A glutamate marks the binding site on this archaeal tRNA-binding domain-containing protein. It projects from a helix between two isoleucines, placing a negative charge amid nonpolar surface, and the starting nanobody meets it with a lysine and a tyrosine.

Target sequence: MVRVLDTAKDARLLVLEDALKRLNEMVGNRKLKLHVDYSKLGTTLQQAGSLIYEVKYSYVPAPKVAELEATQKIVESVADFRSILEEAIKIAGYKPATMNETLSLADVFYAFRITESLIQKLREFDDEPAHAVDIIAVEVSQVQAVPDSKNLFECRCTDGSRIWKIVTNIHGIEAGSKLACAVLPPVDMMGVVSEAMFLGGDSLPDDTALGLLKSPPSSVLDQARAQVLQIIKRMT

Starting nanobody, numbered sequentially along its chain: EVQLVESGGGLVQAGESLRLSCAASGSDKPPVVMGWYRQPPGKQREGVAAIYRSGSTVYAESVKGRFAISKANAKNTVYLQMNSLRPEDTAVYYCKVSITGIEYWGQGTQVTVSS

In silico complex, binder last:
Amino acid sequence: MVRVLDTAKDARLLVLEDALKRLNEMVGNRKLKLHVDYSKLGTTLQQAGSLIYEVKYSYVPAPKVAELEATQKIVESVADFRSILEEAIKIAGYKPATMNETLSLADVFYAFRITESLIQKLREFDDEPAHAVDIIAVEVSQVQAVPDSKNLFECRCTDGSRIWKIVTNIHGIEAGSKLACAVLPPVDMMGVVSEAMFLGGDSLPDDTALGLLKSPPSSVLDQARAQVLQIIKRMT
Amino acid sequence: EVQLVESGGGLVQAGESLRLSCAASGSDKPPVVMGWYRQPPGKQREGVAAIYRSGSTVYAESVKGRFAISKANAKNTVYLQMNSLRPEDTAVYYCKVSITGIEYWGQGTQVTVSS
């Protein structure tokens, strides 16, 4: 039996659409104080957004979706946008001055991650909604209570290449443990921007390689699926 | 393969000017960003200026009003005009070019500004 891919309902493509909307909103509302040509970036991102129709309504197998000119143009446009933004940040020494700017910057980098991983996910994964976002193994380096909260903890974690800030209500997480998390749209949790969500409190085996988890446990997949479906539900 | 060749460095006195150039070769695609970084003696590399495909520019605060970045699209060349040079501008200056999300770096050219 050959299952026909309904590209219009594929979570990888719907999460991409959400990511593109986030980029367009950042540019359209000039949420970051950077010296870039927001008008030209806005036009480029809107054109990339219109290409999503060609991708969503292609109704071809996922490897073929990855090869579409429209898919390649979307990914290239976002890569160009990232290069422009990162250069402006670096040269100008930009640092967010407010919580809204901090959240917007995190949101933009989330969108870059979704877009940059799309072609790999179309080639190497299936249409399981959990696969629409990155599931990563992290090692906790620090745990501290969020000020004025009994139930929230700020965890600083590494995936081997960067530090992640994750706010959780899971008790008993200890420094040195490895956990799975989903990289999701960031949220402000009582003054702390949380960049990911732990997918349960169970430690991964000590020998787990940090970074992308290609074959996570089924319980981890179930929780990631729930989060992806929430993203999709909020798009409507 | 993309290659970047910087030129125009040298020894000058404070208050004088230099013009750096960087020629990019080996790519069929136009650069998205072309820019200059510098590494002062004993310090980490820092950004100086960049020019985007659109022609828009960005400058580090320490060089605004003194340095001007420009490009010649037909030659895939970026220029850095450095006016009113100060001893603290002494550094190795590196060209950087971004093409399709990939960064390429030149070998660097020495600029020394004596007091």
């Amino acid at each position: 039996m050959v299952r026909v891919l309904d590209t219009a309902k594929d979570a990888r493509l719907l999460v991409l659409e959400d990511a593109l909307k986030r980029l367009n909103e950042m540019v359209g509302n000039r949420k970051l104080k950077l010296h870039v040509d927001y008008s030209k970036l806005g036009t480029t991102l809107q054109q990339a957004g219109s290409l999503i129709y060609e991708v969503k309504y292609s109704y071809v197998p996922a490897p073929k979706v990855a090869e579409l000119e429209a898919t390649q143009k979307i990914v290239e446009s976002v890569a160009d946008f990232r290069s422009i933004l990162e250069e402006a940040i670096k040269i100008a020494g930009y640092k967010p001055a407010t919580m809204n700017e901090t959240l917007s910057l995190a949101d933009v980098f989330y969108a870059f991650r979704i877009t940059e991983s799309l072609i790999q996910k179309l080639r190497e994964f299936d249409d399981e909604p959990a696969h629409a976002v990155d599931i990563i193994a992290v090692e906790v380096s620090q745990v501290q209570a969020v000020p004025d909260s009994k139930n929230l903890f700020e965890c600083r974690c590494t995936d081997g290449s960067r530090i992640w800030k994750i706010v959780t209500n899971i008790h008993g997480i200890e420094a040195g443990s490895k956990l799975a998390c989903a990289v999701l749209p960031p949220v402000d949790m009582m003054g702390v921007v949380s960049e990911a969500m732990f997918l349960g409190g169970d430690s991964l085996p000590d020998d787990t390689a940090l970074g992308l988890l290609k074959s996570p446990p089924s319980s981890v997949l179930d929780q990631a699926r729930a989060q992806v479906l929430q993203i999709i539900k909020r798009m409507t | 393969e993309v290659q970047l060749v910087e030129s125009g460095g040298g020894l000058v006195q404070a208050g004088e000017s230099l013009r750096l150039s960087c020629a990019a070769s080996g790519s069929d695609k136009p650069p998205v960003v072309m820019g200059w970084y510098r590494q002062p003696p004993g310090k980490q590399r820092e950004g100086v200026a960049a020019i985007y495909r659109s022609g828009s520019t960005v400058y580090a605060e320490s060089v605004k009003g003194r340095f001007a970045i420009s490009k010649a699209n037909a030659k895939n060349t970026v220029y850095l005009q450095m006016n009113s040079l100060r001893p603290e501008d002494t550094a190795v200056y590196y060209c950087k070019v971004s093409i399709t999300g990939i960064e390429y770096w030149g070998q660097g050219t020495q600029v020394t500004v004596s007091s």

All structures and effects described here are computed, and none has been measured in a laboratory.

## Step 1: V32K

The V32K variant shows greatly reduced predicted binding. In the binder's CDR1, Val32 rests against target Asp80 and Ile84, whereas the lysine variant cannot be placed reliably. A long, charged side chain probably suits this contact poorly, despite the nearby aspartate. Val32 stays.

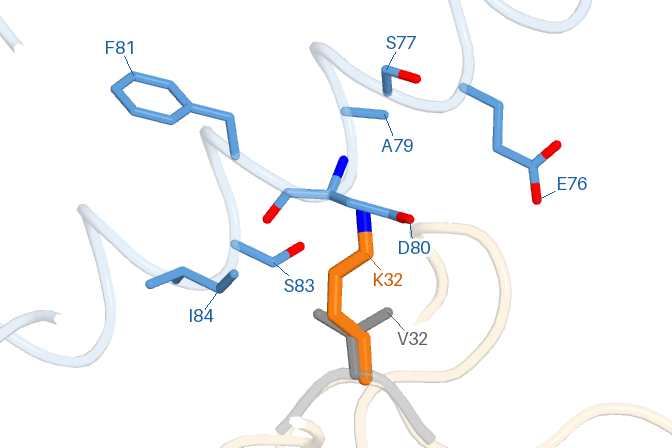
V32K laid onto the earlier pose, with the old side chain gray, the new one orange, and target residues including Asp80 and Ile84 blue. Each close-up shows one of several predicted models, with close polar atoms joined by dashes; a bond that most other predictions lack is treated as absent in the text.

## Step 2: Y52K

Y52K appears to impair modelled binding severely. Tyr52, in the binder's CDR2, lies against target Ile84 and hydrogen-bonds to the backbone of Ile84 and Ala88. With lysine, no dependable complex emerges, suggesting that a flexible cation cannot replace the ring. The substitution is dropped.

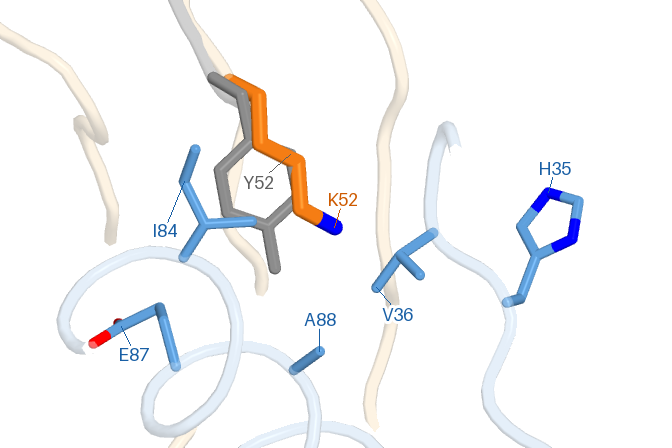
Y52K beside target Ile84, Glu87 and Ala88.

## Step 3: K96Y

K96Y amounts to a large predicted setback. Lys96, in the binder's CDR3, forms a salt bridge with the site's glutamate, Glu87, although it also sits near target Lys90. Tyrosine leaves the binding mode uncertain, plausibly because it removes the charge pair and adds bulk. The starting design is retained.

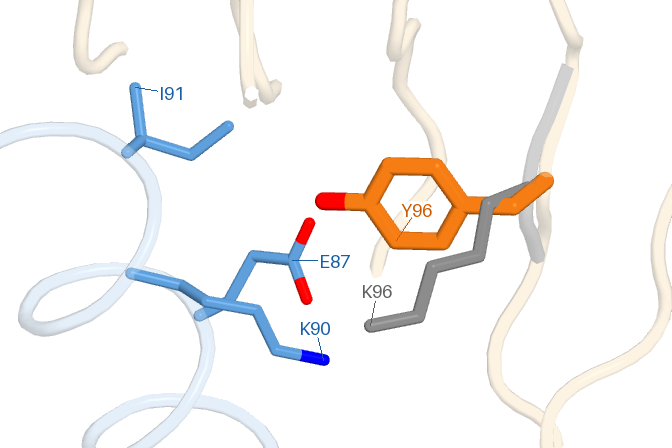
K96Y laid onto the earlier pose, with target Glu87, Lys90 and Ile91.

## Step 4: Y52F

Versus the best design so far, Y52F is predicted to bind better. Phe52 gives up the tyrosine's hydrogen bonds but packs against target Ile84, Glu87 and Ala88. Binder Ser54 also gains a backbone hydrogen bond with target Lys40, and binder Val58 reaches target Ala92. Without its hydroxyl, the ring may settle more closely on the helix. Y52F is carried forward.

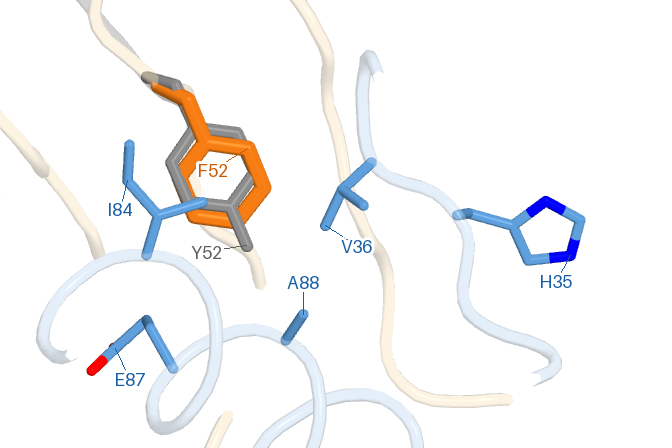
Y52F with target Ile84, Glu87 and Ala88.

## Step 5: G101N

The modelled interface after G101N is plausibly less stable. Gly101, in the binder's CDR3, only grazes target Ala79 and Ser83. Asparagine adds a hydrogen bond to Ser83, and binder Val58 meets target Ala88, but the bond between binder Ser54 and target Lys40 disappears. The new polar contact may not repay that loss and the cost of shedding water. Gly101 stays.

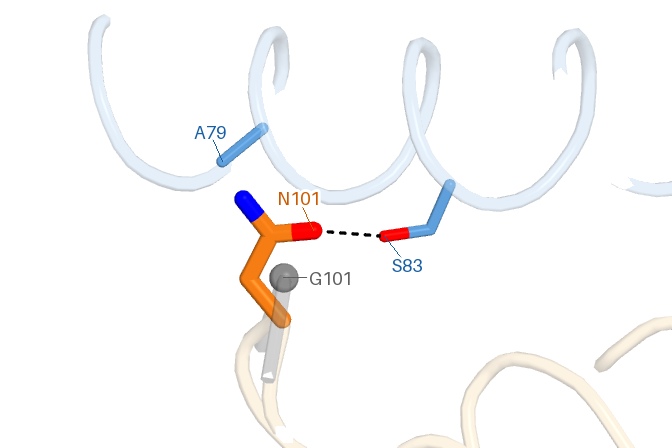
G101N beside target Ala79 and Ser83.

## Step 6: Y59L

The Y59L variant shows essentially unchanged predicted binding. Binder Tyr59, in CDR2, brushes target Ile91 and Ala92, and leucine brushes only Ile91. The position seems too peripheral for this exchange to matter, and tyrosine is kept.

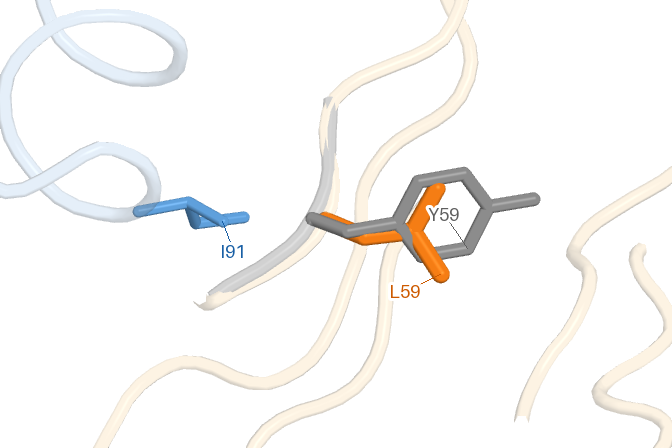
Y59L near target Ile91.

## Step 7: K96R

K96R appears to weaken computed binding. Arginine preserves the salt bridge to target Glu87 and remains near target Lys90, but loses the lysine's packing against Glu87. Binder Ser98 gains a hydrogen bond to target Ser83, and binder Glu103 no longer lies close to the like-charged Glu87, yet these changes do not compensate. Shape apparently matters alongside charge, and Lys96 stays.

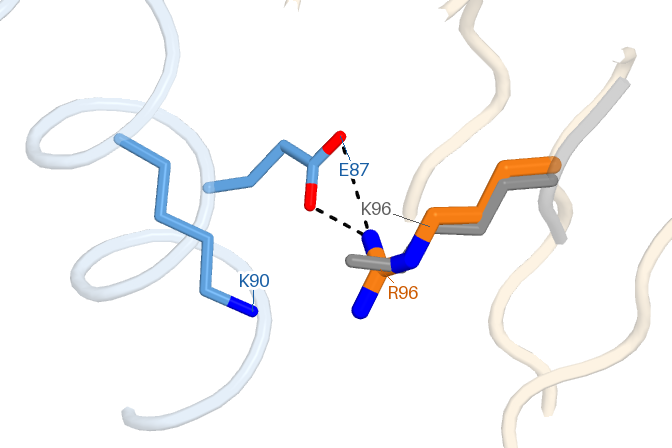
K96R with target Glu87 and Lys90.

## Step 8: D28T, V33I, F52Y and S54D

Together, D28T, V33I, F52Y and S54D are a major predicted setback. Beforehand, binder Asp28 has no steady partner, Val33 and Phe52 cover the target helix around Ile84, and Ser54 contacts target Asp37 and Lys40. Afterwards, the nanobody has no trustworthy placement. F52Y reverses an earlier gain, but the loss cannot be assigned to one substitution. None is adopted.

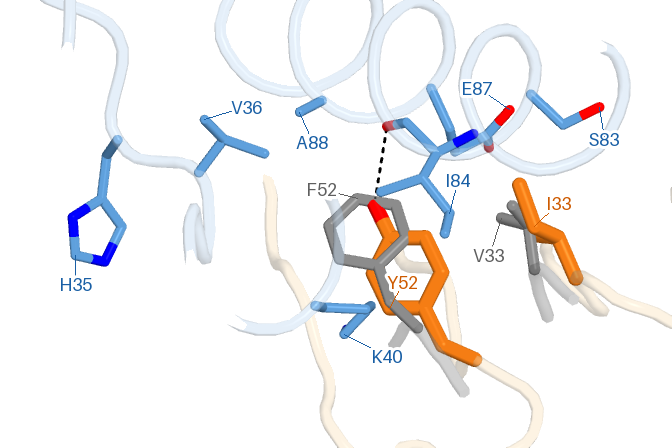
F52Y and V33I with target Ser83, Ile84, Glu87 and Ala88.

## Step 9: S54D

Compared with the best design so far, S54D is expected to bind about equally well. Aspartate still touches target Lys40, but loses the serine's backbone hydrogen bond and its contact with target Asp37. No salt bridge forms despite the opposite charges. This tolerance suggests that S54D alone does not explain step 8. Ser54 is retained.

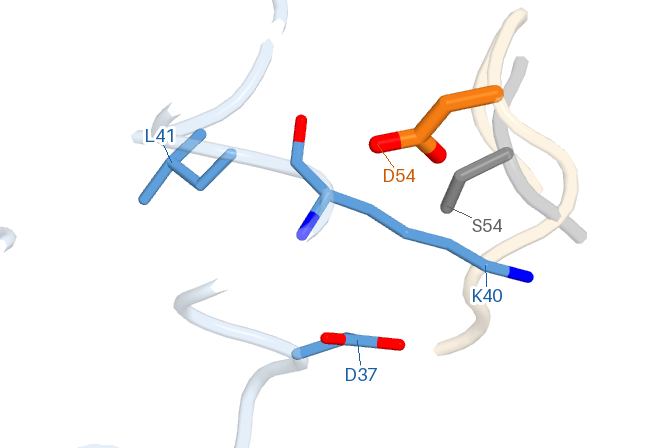
S54D beside target Asp37, Lys40 and Leu41.

## Step 10: S54P

After S54P, the computed interface is plausibly more stable. Proline also gives up the hydrogen bond and the contact with target Asp37, but it presses against both Lys40 and Ile84. Binder Ser56 now meets target Lys40, and binder Val58 meets target Ala88. The rigid, nonpolar ring may hold CDR2 in a better-fitting shape. S54P is carried forward.

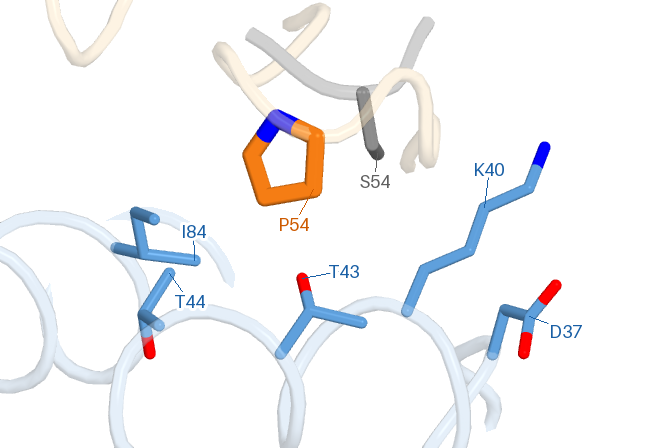
S54P with target Asp37, Lys40 and Ile84.

## Step 11: V33I, S56A, V58I and G101R

The variant combining V33I, S56A, V58I and G101R shows improved predicted binding. Binder Ile33 keeps the valine's contacts with target Ser83, Ile84 and Glu87. Binder Ile58 adds target Leu34 to its contacts with Ala88, Ile91 and Ala92. Where glycine made little contact, binder Arg101 lies against target Ala79 and forms a salt bridge with Asp80.

Meanwhile, binder Ala56 only skims the surface around target Lys40, and binder Pro54 leaves target Ile84. Wider nonpolar coverage and the new charge pair are both plausible contributors, but neither is isolated. All four substitutions are carried forward.

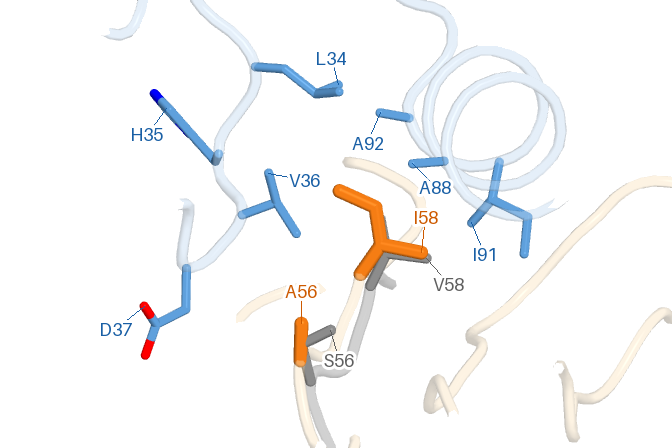
V58I and S56A with target Leu34, Asp37, Ala88, Ile91 and Ala92.

## Step 12: R53L, P54S, A56S and R101G

R53L, P54S, A56S and R101G together appear to impair modelled binding sharply. Binder Arg53 and Arg101 each pair with target Asp80, and neither replacement holds a steady contact. Binder Ser54 still touches target Lys40, and Ser56 gains a hydrogen bond to target Asp37. However, binder Phe52 loses target Ala88, and binder Ile58 loses target Leu34 and Ala92. Losing both salt bridges along with this packing probably explains the decline. The set is discarded.

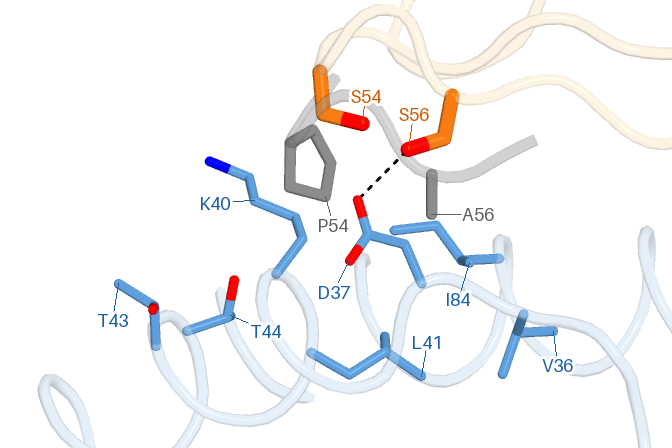
P54S and A56S with target Asp37, Lys40 and Ile84.

## Step 13: R53Y, P54N, A56P and I58G

The prediction for R53Y, P54N, A56P and I58G is a large setback, with no well-defined complex. The binder loses an arginine paired with target Asp80, the proline against Lys40 and the isoleucine spanning Leu34 and Ile91, while a proline replaces its lightly engaged Ala56. Lost contacts or a distorted CDR2 could be responsible. The best design so far is unchanged.

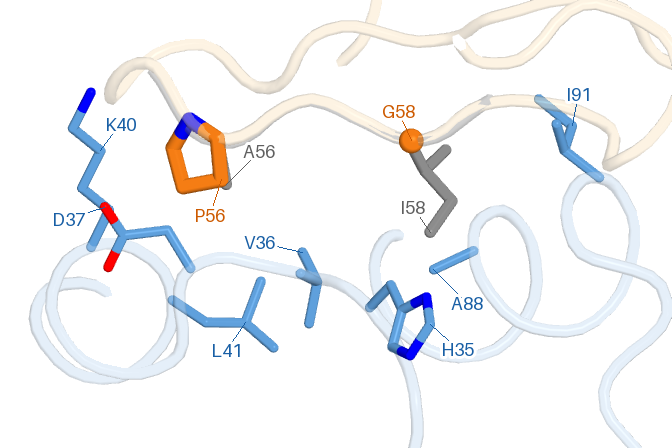
I58G and A56P laid onto the earlier pose, with target Asp37, Lys40, Ala88 and Ile91.

## Step 14: F52H

Against the best design so far, F52H is predicted to bind far worse. Binder Phe52 covers target Ile84, Glu87 and Ala88, whereas the histidine variant finds no convincing placement. Its smaller, more polar ring probably matches this patch poorly. Phe52 stays.

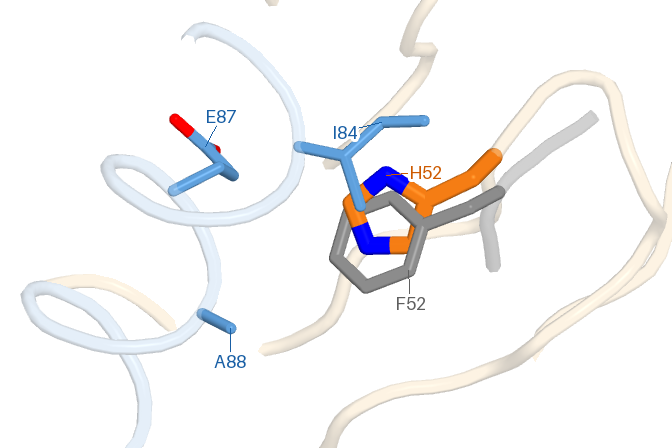
F52H beside target Ile84, Glu87 and Ala88.

## The resulting design

The best design overall comes from step 11 and carries V33I, Y52F, S54P, S56A, V58I and G101R. Its interface is confidently modelled, and it is predicted to bind far better than the starting nanobody.

Final sequence: EVQLVESGGGLVQAGESLRLSCAASGSDKPPVIMGWYRQPPGKQREGVAAIFRPGATIYAESVKGRFAISKANAKNTVYLQMNSLRPEDTAVYYCKVSITRIEYWGQGTQVTVSS

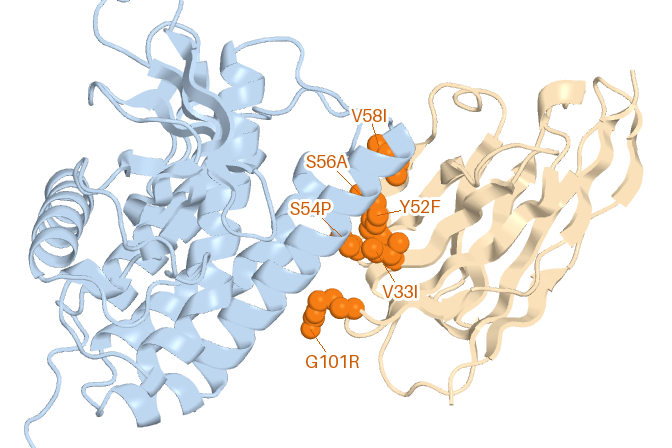
The final complex, with the target pale blue, the binder pale orange and side chains that differ from the start as orange spheres.

The predictions favor nonpolar coverage of the target helix from Ile84 to Ala92. On the binder, this means phenylalanine at 52, valine at 32 and branched aliphatic side chains at 33 and 58, with proline at 54 against target Lys40. They also favor partners for the target's acids: binder Lys96 and the untested framework Tyr37 for Glu87, and arginines at 53 and 101 for Asp80. Support for these arginines, and for the isoleucines at 33 and 58, comes only from combined substitutions.

The choices to avoid in the binder are lysine at 32, lysine or histidine at 52, tyrosine or even arginine at 96, and asparagine at 101. In these models, an added hydrogen bond is a less dependable gain than close nonpolar fit.